Substitutions in an antibody Fv directed at the GIY-YIG domain of UvrC

The target is the GIY-YIG domain of UvrABC system protein C (UvrC) from Limosilactobacillus reuteri, a nuclease of bacterial nucleotide excision repair. The site comprises a hydrophobic patch formed by helix and strand residues, an exposed stretch of strand backbone with acidic side chains, and an adjacent, largely polar loop.

Target sequence: DKPGCYLMKNINDQIIYVGKAKNLKNRVRSYFKSSHTGKVAKMVSEVADFETIVTSTNKESFLLEITLIQKHQPYFNI

Starting Fv: VH: QVQLVQSGAEVKKPGASVKVSCKASGYTFEFKQIHWVRQAPGQGLEWMGYIIPMWSKTKYNEKFRGKATMTSDTSASTAYMELSSLRSDDTAVYYCARRMLHGISFAYWGQGTTVTVSS VL: DIVMTQSPSTLSASVGDRVTITCKASQDVGKGLAWYQQKPGKAPKLLISDATKLQSGVPSRFSGSGSGTEFTLTISSLQPDDFATYFCQQSYTLPRTFGQGTKLEIK

This is the structural model for those sequences.
Amino acid sequence: DKPGCYLMKNINDQIIYVGKAKNLKNRVRSYFKSSHTGKVAKMVSEVADFETIVTSTNKESFLLEITLIQKHQPYFNI
Amino acid sequence: QVQLVQSGAEVKKPGASVKVSCKASGYTFEFKQIHWVRQAPGQGLEWMGYIIPMWSKTKYNEKFRGKATMTSDTSASTAYMELSSLRSDDTAVYYCARRMLHGISFAYWGQGTTVTVSS
Amino acid sequence: DIVMTQSPSTLSASVGDRVTITCKASQDVGKGLAWYQQKPGKAPKLLISDATKLQSGVPSRFSGSGSGTEFTLTISSLQPDDFATYFCQQSYTLPRTFGQGTKLEIK
Repeated sequence: DKPGCYLMKNINDQIIYVGKAKNLKNRVRSYFKSSHTGKVAKMVSEVADFETIVTSTNKESFLLEITLIQKHQPYFNI
Repeated sequence: QVQLVQSGAEVKKPGASVKVSCKASGYTFEFKQIHWVRQAPGQGLEWMGYIIPMWSKTKYNEKFRGKATMTSDTSASTAYMELSSLRSDDTAVYYCARRMLHGISFAYWGQGTTVTVSS
Repeated sequence: DIVMTQSPSTLSASVGDRVTITCKASQDVGKGLAWYQQKPGKAPKLLISDATKLQSGVPSRFSGSGSGTEFTLTISSLQPDDFATYFCQQSYTLPRTFGQGTKLEIK
């Protein structure tokens, strides 16, 4: 529904993946729908919570994503 | 303001079931875990488990596996917990809770639902 | 399961007193500990997260300390509003577990 970044968190509230989306709800929901393999399947199995940060534009979400990845060094963004 | 409002008190006979509701407001319901915690009369708090509404992903305290079933209705922003095969020792106040915005401690609590099981 | 043991079970004190409640974990939980206040007929209220982090709106007379297996909640100058039961809770692993509670009674 809105552009921004989503932060996937494990059971201990540690950020394990940062992504961006034009529509946050649709993107986060899409991980539920499909079967995944490899690294994505392992990531999904570890997710226990989400946080989102809404931005005004898609370009702002891009910059925010880079900043959050640099700050948190999420395991699954490597 | 994050708010959790629970369904009213229930009196049940042994062997029955009960479904407690927890209606959330003030945040994006789908994205955040809803936890359930019980408190038996005069006793401490016991964590029962959680649900992630978006994915219907649950994690149960093994003590309550088979006793409790956690579900949610994202269109109604409501989480549910059903207790089956009720016994007198299921008598307790049941709380729903949500974690703080940035952290894992329970900052938001429903008002509690008293479930009384008596013959 | 990590067992959380509080002491004392009941504590009587006067307004103005310094009060200390302790919580021991059966294994190392790092800083993963919260403190809650609960008044009769009410849901618990989060006071402190991550062992030492005071929550917004909680009076500064409340403080937490400790790490690993031993933790302390301190009320520096007890007020009438502080009459309640206090619970610690480890937030290190699942299942989340709580101490049995400490009832603070005002003399």

The prefixes H: and L: mark the binder's heavy and light chains, and unprefixed residues belong to the target. Numbering is sequential along each chain. All structures and binding outcomes are computed rather than measured. Each variant is made from, and compared with, the best design so far.

1. In the presence of H:Lys57Asn and H:Gly103Lys, predicted binding appears diminished. In the starting design, H:Lys57 hydrogen-bonds to the backbone of Ser45 and Val47, and the H:Gly103 backbone bonds to Asp13. Asparagine may be too short and lysine may crowd the loop, but the variant cannot be placed reliably on the target.

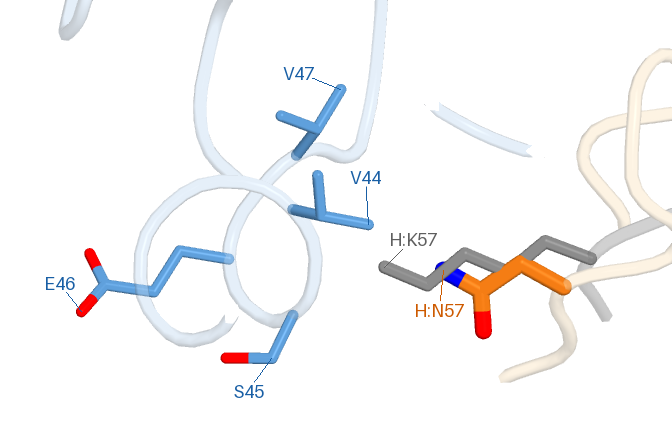
H:Lys57Asn near Ser45 and Val47, with the old side chain gray, the new one orange and target residues blue. The close-ups each come from a single predicted structure, whose polar contacts are dashed; only those that persist from model to model count as bonds in the text.

2. According to the prediction, the H:Phe31Met and L:Leu94Met variant binds worse than the starting design. H:Phe31 rests against Lys25, Val28, Phe50 and Thr52, while L:Leu94 only grazes Ile11. A flexible methionine may replace the flat ring poorly, although the new complex is too uncertain to show this.

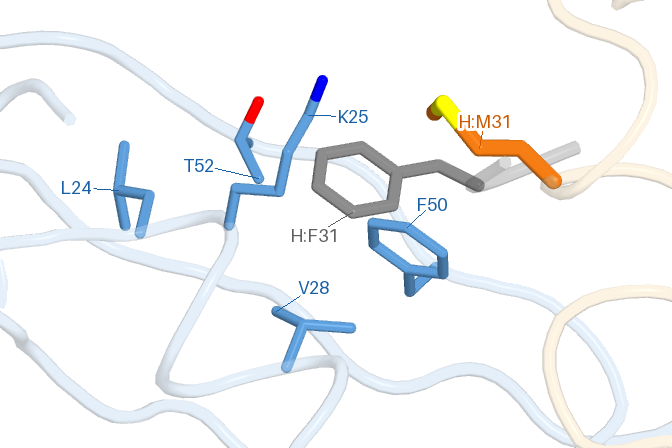
H:Phe31Met near Lys25, Val28, Phe50 and Thr52.

3. On this prediction, H:Gln33His with H:Met54Ala would make binding weaker. H:Gln33 contacts Ala48 and hydrogen-bonds to its backbone, and H:Met54 lies against Arg29. A rigid imidazole might miss that bond and alanine offers less surface, but no dependable arrangement emerges for the variant.

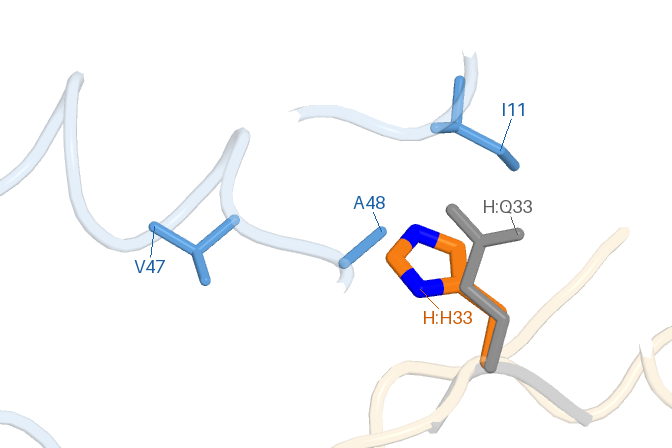
H:Gln33His near Ile11, Val47 and Ala48, with the old binder laid onto the new pose.

4. With H:His102Lys and L:Arg96Ile present, modelled binding appears diminished, so the starting design stands. H:His102 contacts and hydrogen-bonds to Glu51, and L:Arg96 lies at the margin of Ile11. Lysine could in principle pair with the glutamate, but the variant's position is uncertain and the cause remains unresolved.

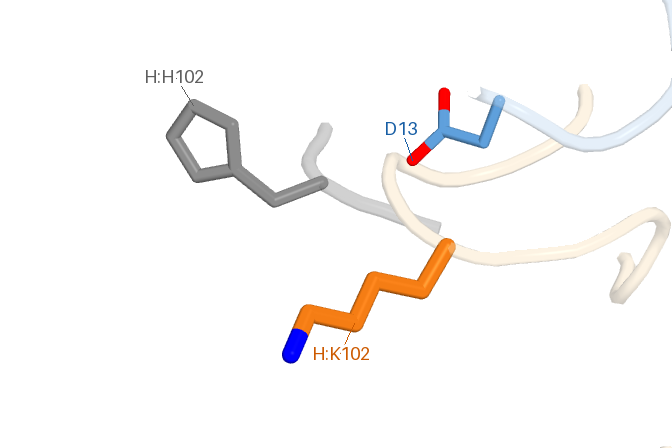
H:His102Lys near Asp13, with the old binder laid onto the new pose.

5. According to the prediction, the H:Gln33Ser and L:Tyr92Lys variant binds far better than the starting design, and both substitutions are carried forward. Glutamine bonds to the Ala48 backbone, whereas serine hydrogen-bonds to Asp49 through both its backbone and its hydroxyl. H:Phe31 gains a backbone-to-backbone bond with Phe50, although H:Lys32 loses its bond to that residue and H:Arg99 its salt bridge to Asp13. The smaller side chain may let CDR-H1 settle against the strand. Either residue at L:92 only brushes Asn12, but the two contributions cannot be separated.

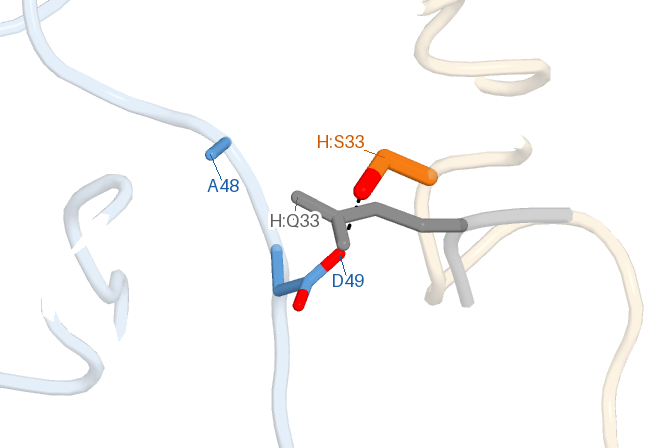
H:Gln33Ser near Ala48 and Asp49.

6. On this prediction, H:Ser33Asn with H:Trp55Leu would weaken binding. H:Trp55 sits among Met8, Tyr31, Phe32, Val44, Val47 and Phe50 and hydrogen-bonds to the Val28 backbone. Leucine reaches only Phe32 and Phe50, probably leaving this hydrophobic patch underfilled. Asparagine also trades serine's bonds to Asp49 for a bond to the Ala48 backbone.

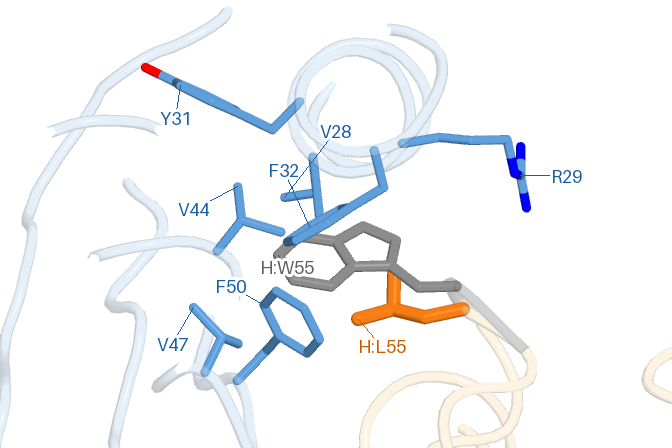
H:Trp55Leu near Tyr31, Phe32, Val44, Val47 and Phe50.

7. In the presence of H:Tyr50Trp and H:Gly103Lys, computed binding appears diminished. Tryptophan keeps tyrosine's contact with Ile11 and adds Ala48. However, the backbone bond from H:103 to Asp13 disappears, as does the H:Lys32 salt bridge to Asp49. The new lysine forms no ion pair with Asp13, suggesting that glycine's backbone geometry is worth more here than added charge.

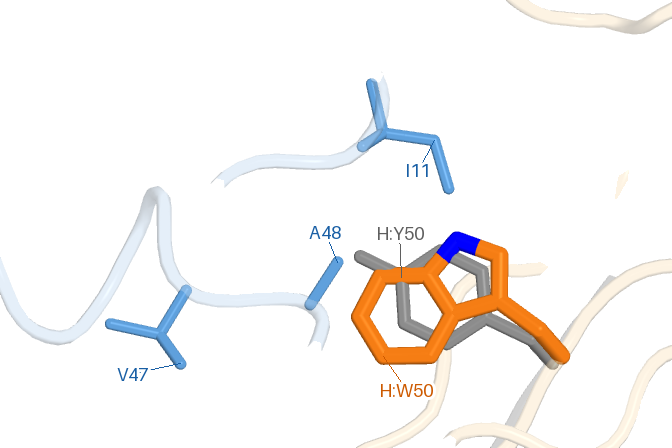
H:Tyr50Trp near Ile11, Val47 and Ala48.

8. The H:Phe31Gly and H:Trp55Phe variant is predicted to bind worse than the best design so far. Glycine keeps the backbone bond to Phe50 but gives up the ring's contacts with Phe50 and Thr52. Phenylalanine at H:55 meets only Val28, Phe32 and Phe50 and lacks the indole's hydrogen-bond donor. Both substitutions probably reduce the nonpolar surface buried.

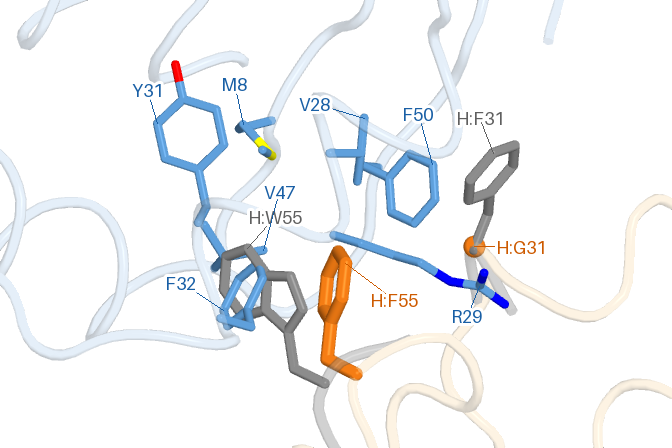
H:Trp55Phe and H:Phe31Gly near Met8, Val28, Phe32 and Phe50.

9. On this prediction, H:Trp55Met with L:Lys92Asn would make binding weaker. Methionine retains Phe32, Val44 and Val47 but loses Met8, Tyr31, Phe50 and the bond to Val28, while L:92 stays peripheral to Asn12. A slender hydrophobic chain seems unable to stand in for the broad indole.

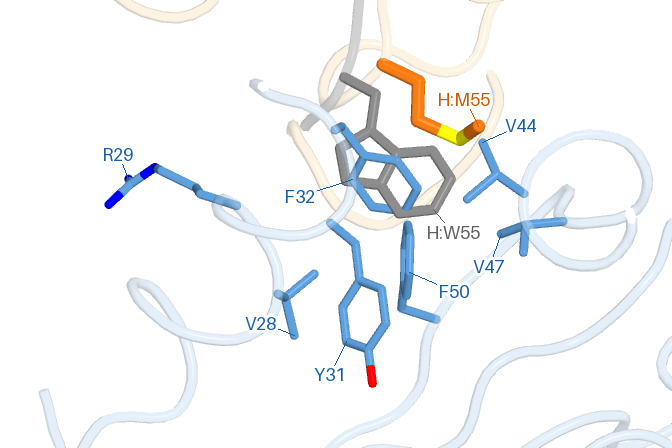
H:Trp55Met near Tyr31, Phe32, Val44, Val47 and Phe50.

10. In the presence of H:Ile52Leu and L:Lys31Asn, predicted binding appears enhanced, and both substitutions are kept. Leucine preserves isoleucine's contacts with Ala48 and Phe50 and adds Val47, perhaps because branching farther from the backbone suits this surface. H:Lys57 gains a bond to the Val47 backbone, and the H:Ser33 hydroxyl switches from Asp49 to the Ala48 backbone. Neither residue at L:31 contacts the target consistently, though an indirect contribution remains possible.

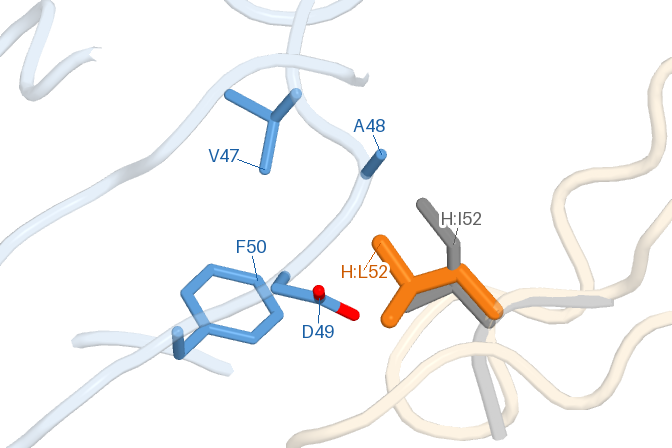
H:Ile52Leu near Val47, Ala48, Asp49 and Phe50.

11. According to the prediction, the H:Met54Ile and H:Trp55Phe variant binds worse than the best design so far. Isoleucine meets Val28, Arg29 and Phe50, as methionine does. Phenylalanine covers most of the tryptophan's patch but loses Met8 and the bond to the Val28 backbone. These losses may explain the result, although branching at H:54 could also contribute.

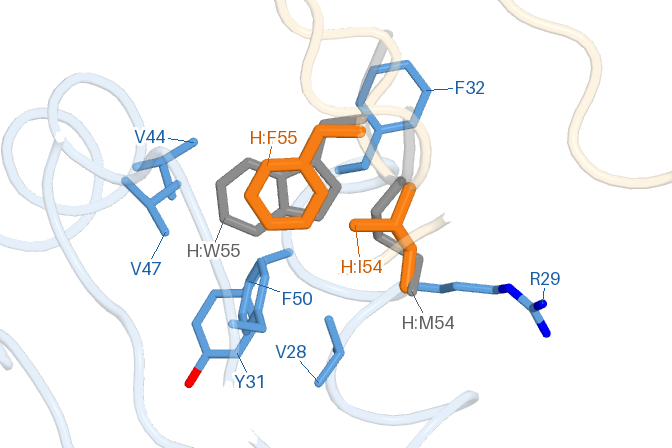
H:Trp55Phe and H:Met54Ile near Val28, Arg29, Phe32 and Phe50.

12. On this prediction, H:Ile104Thr with L:Gly32Tyr would make binding stronger, and both are carried forward. Isoleucine contacts Asn12 and Asp13, whereas threonine contacts only Asn12. Tyrosine reaches Asn12 where glycine makes no stable contact, and the L:Ser91 backbone gains a bond to the same residue. Enclosing this asparagine with partly polar groups apparently outweighs the loss of L:Arg96 bonds to Ile11 and Asn12 and of the H:Tyr50 contact with Ile11.

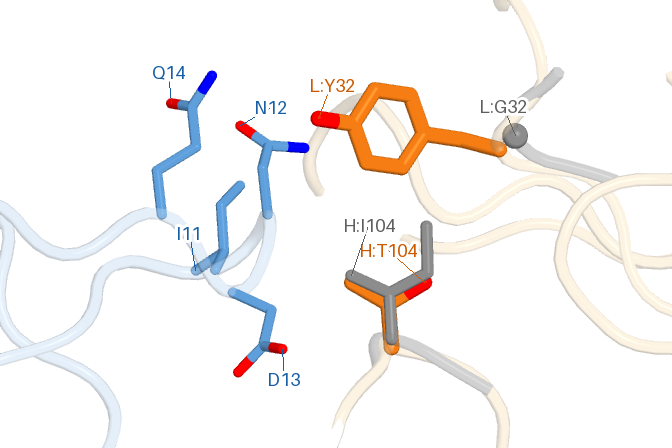
H:Ile104Thr and L:Gly32Tyr near Ile11, Asn12, Asp13 and Gln14.

13. In the presence of H:Glu30Gln and L:Ser91Tyr, modelled binding appears greatly diminished. Neutral glutamine cannot keep glutamate's salt bridge to Lys25. The backbone bond from L:91 to Asn12 and the L:Tyr32 contact with Asn12 also vanish, possibly displaced by the added ring. Disruption in two separate parts of the site may account for the size of the decline.

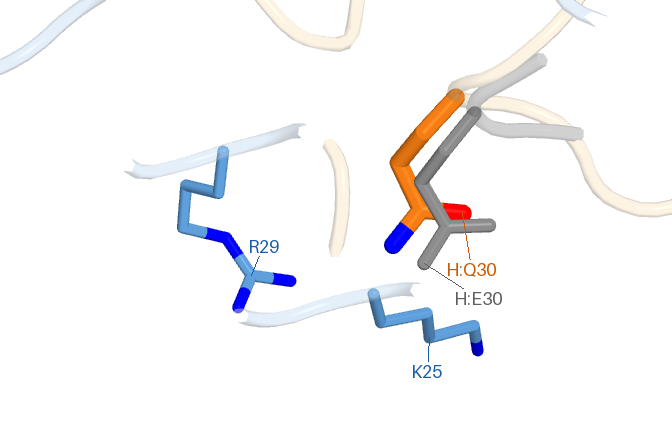
H:Glu30Gln near Lys25 and Arg29.

14. The H:Trp55Val and L:Tyr32His variant is predicted to bind far worse than the best design so far. Of the tryptophan's partners, valine keeps only Phe32. Histidine does not maintain tyrosine's contact with Asn12, and the L:Ser91 bond to Asn12 is lost too. The smaller side chains seem to leave both patch and loop poorly covered.

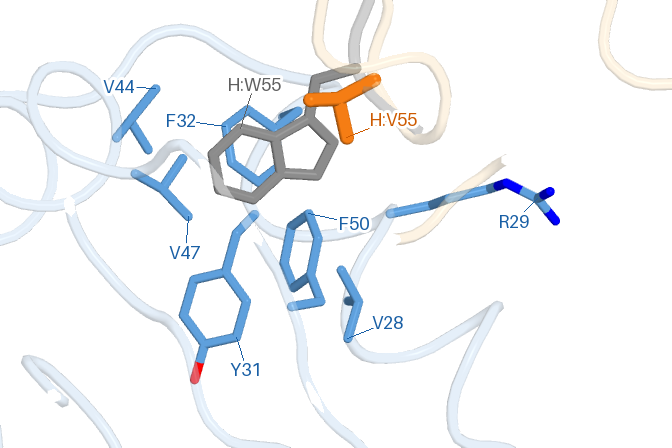
H:Trp55Val near Tyr31, Phe32, Val44, Val47 and Phe50.

15. On this prediction, H:Lys57Leu with L:Tyr32Thr would weaken binding. Lysine's amino group donates hydrogen bonds to the backbone of Ser45 and Val47, whereas leucine has no such donor and only skims them. Threonine, probably too short, loses tyrosine's contact with Asn12, and the backbones of L:Ser91 and L:Lys92 release that residue as well.

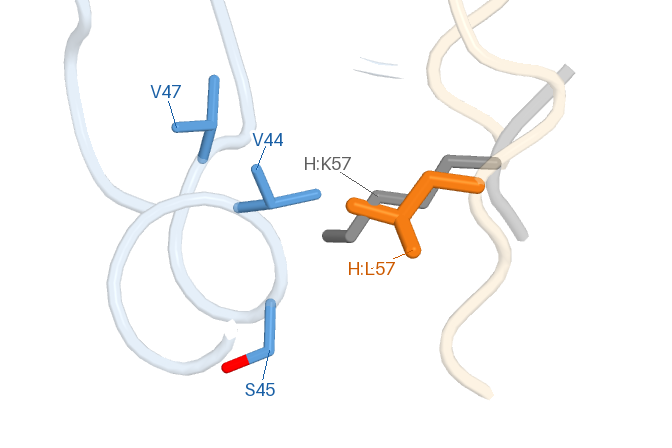
H:Lys57Leu near Val44, Ser45 and Val47.

16. With H:Trp55Phe and H:His102Arg present, computed binding appears diminished. Phenylalanine again lacks the Met8 contact and the Val28 bond. H:His102 is only loosely associated with Lys9, Asp13 and Glu51 in this background. Arginine forms a salt bridge with Glu51 but brings its positive charge close to Lys9, which may offset the gain.

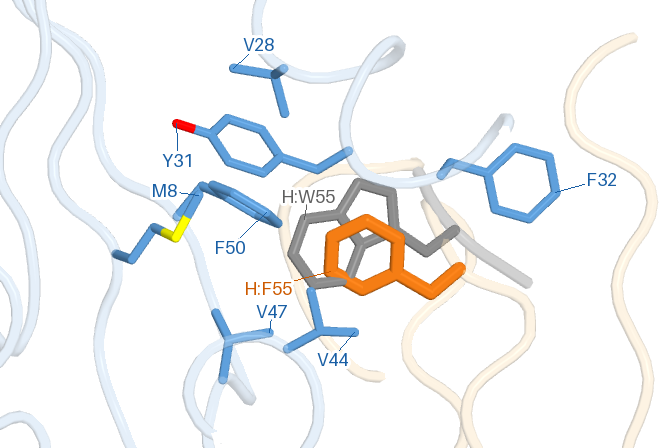
H:Trp55Phe near Met8, Val28, Tyr31, Phe32 and Phe50.

17. According to the prediction, the L:Thr93Val and L:Leu94Tyr variant binds worse than the best design so far. Before and after, L:93 grazes Ile11 and L:94 rests against it, so the local contacts do not explain the result. Elsewhere, some hydrogen bonds are gained, while H:Leu52 loses its packing with Val47 and H:Arg99 its packing with Asp13 and Asp49.

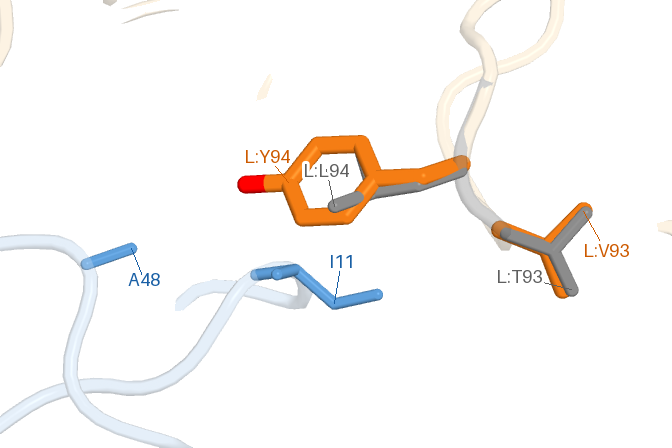
L:Leu94Tyr and L:Thr93Val near Ile11 and Ala48.

18. On this prediction, H:Trp55Leu with L:Val29Ile would make binding weaker. Leucine contacts Val28, Phe32 and Phe50 but loses Met8, Tyr31, Val44, Val47 and the hydrogen bond. Neither residue at L:29 engages the target steadily, so removal of the indole is the likelier cause.

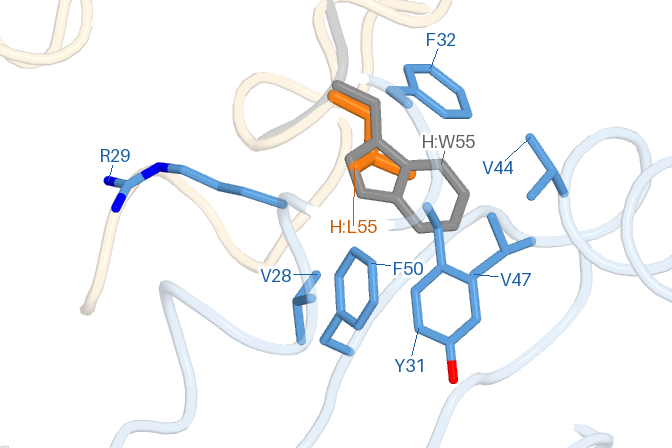
H:Trp55Leu near Val28, Tyr31, Phe32 and Phe50.

The best design overall is variant 12, which is predicted to bind far better than the starting Fv. It carries H:Gln33Ser, H:Ile52Leu, H:Ile104Thr, L:Lys31Asn, L:Gly32Tyr and L:Tyr92Lys, and its interface is modelled with confidence.

Final Fv: VH: QVQLVQSGAEVKKPGASVKVSCKASGYTFEFKSIHWVRQAPGQGLEWMGYILPMWSKTKYNEKFRGKATMTSDTSASTAYMELSSLRSDDTAVYYCARRMLHGTSFAYWGQGTTVTVSS VL: DIVMTQSPSTLSASVGDRVTITCKASQDVGNYLAWYQQKPGKAPKLLISDATKLQSGVPSRFSGSGSGTEFTLTISSLQPDDFATYFCQQSKTLPRTFGQGTKLEIK

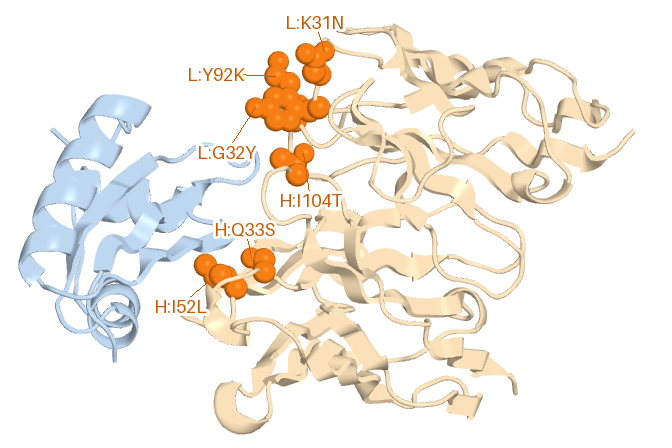
The final complex, with the target pale blue, the binder pale orange and side chains that differ from the start as orange spheres.

Because every variant pairs two substitutions, preferences at single positions are inferences. At the hydrophobic patch, the predictions most consistently favor tryptophan at H:55, the only residue tried there that reaches Met8 or hydrogen-bonds to the Val28 backbone. Around it they favor leucine at H:52, methionine at H:54 and phenylalanine at H:31. At the rim they favor an acid at H:30 opposite Lys25 and a long hydrogen-bond donor, lysine, at H:57.

Along the strand, the predictions favor a small polar serine at H:33 beside Ala48 and Asp49. H:Arg99, which is never varied, bridges Asp49 and Asp13. At the loop they favor glycine at H:103 against Asp13 and leucine at L:94 against Ile11, with H:Thr104, L:Tyr32 and the backbones of L:Ser91 and L:Lys92 surrounding Asn12. They disfavor variants that shrink H:55, H:31 or L:Tyr32, remove the charge at H:30 or H:57, or add bulk at H:Ser33, H:103 or L:91. Variants that add a positive charge at H:102 or H:103 are also expected to bind less well, despite the acidic target residues nearby.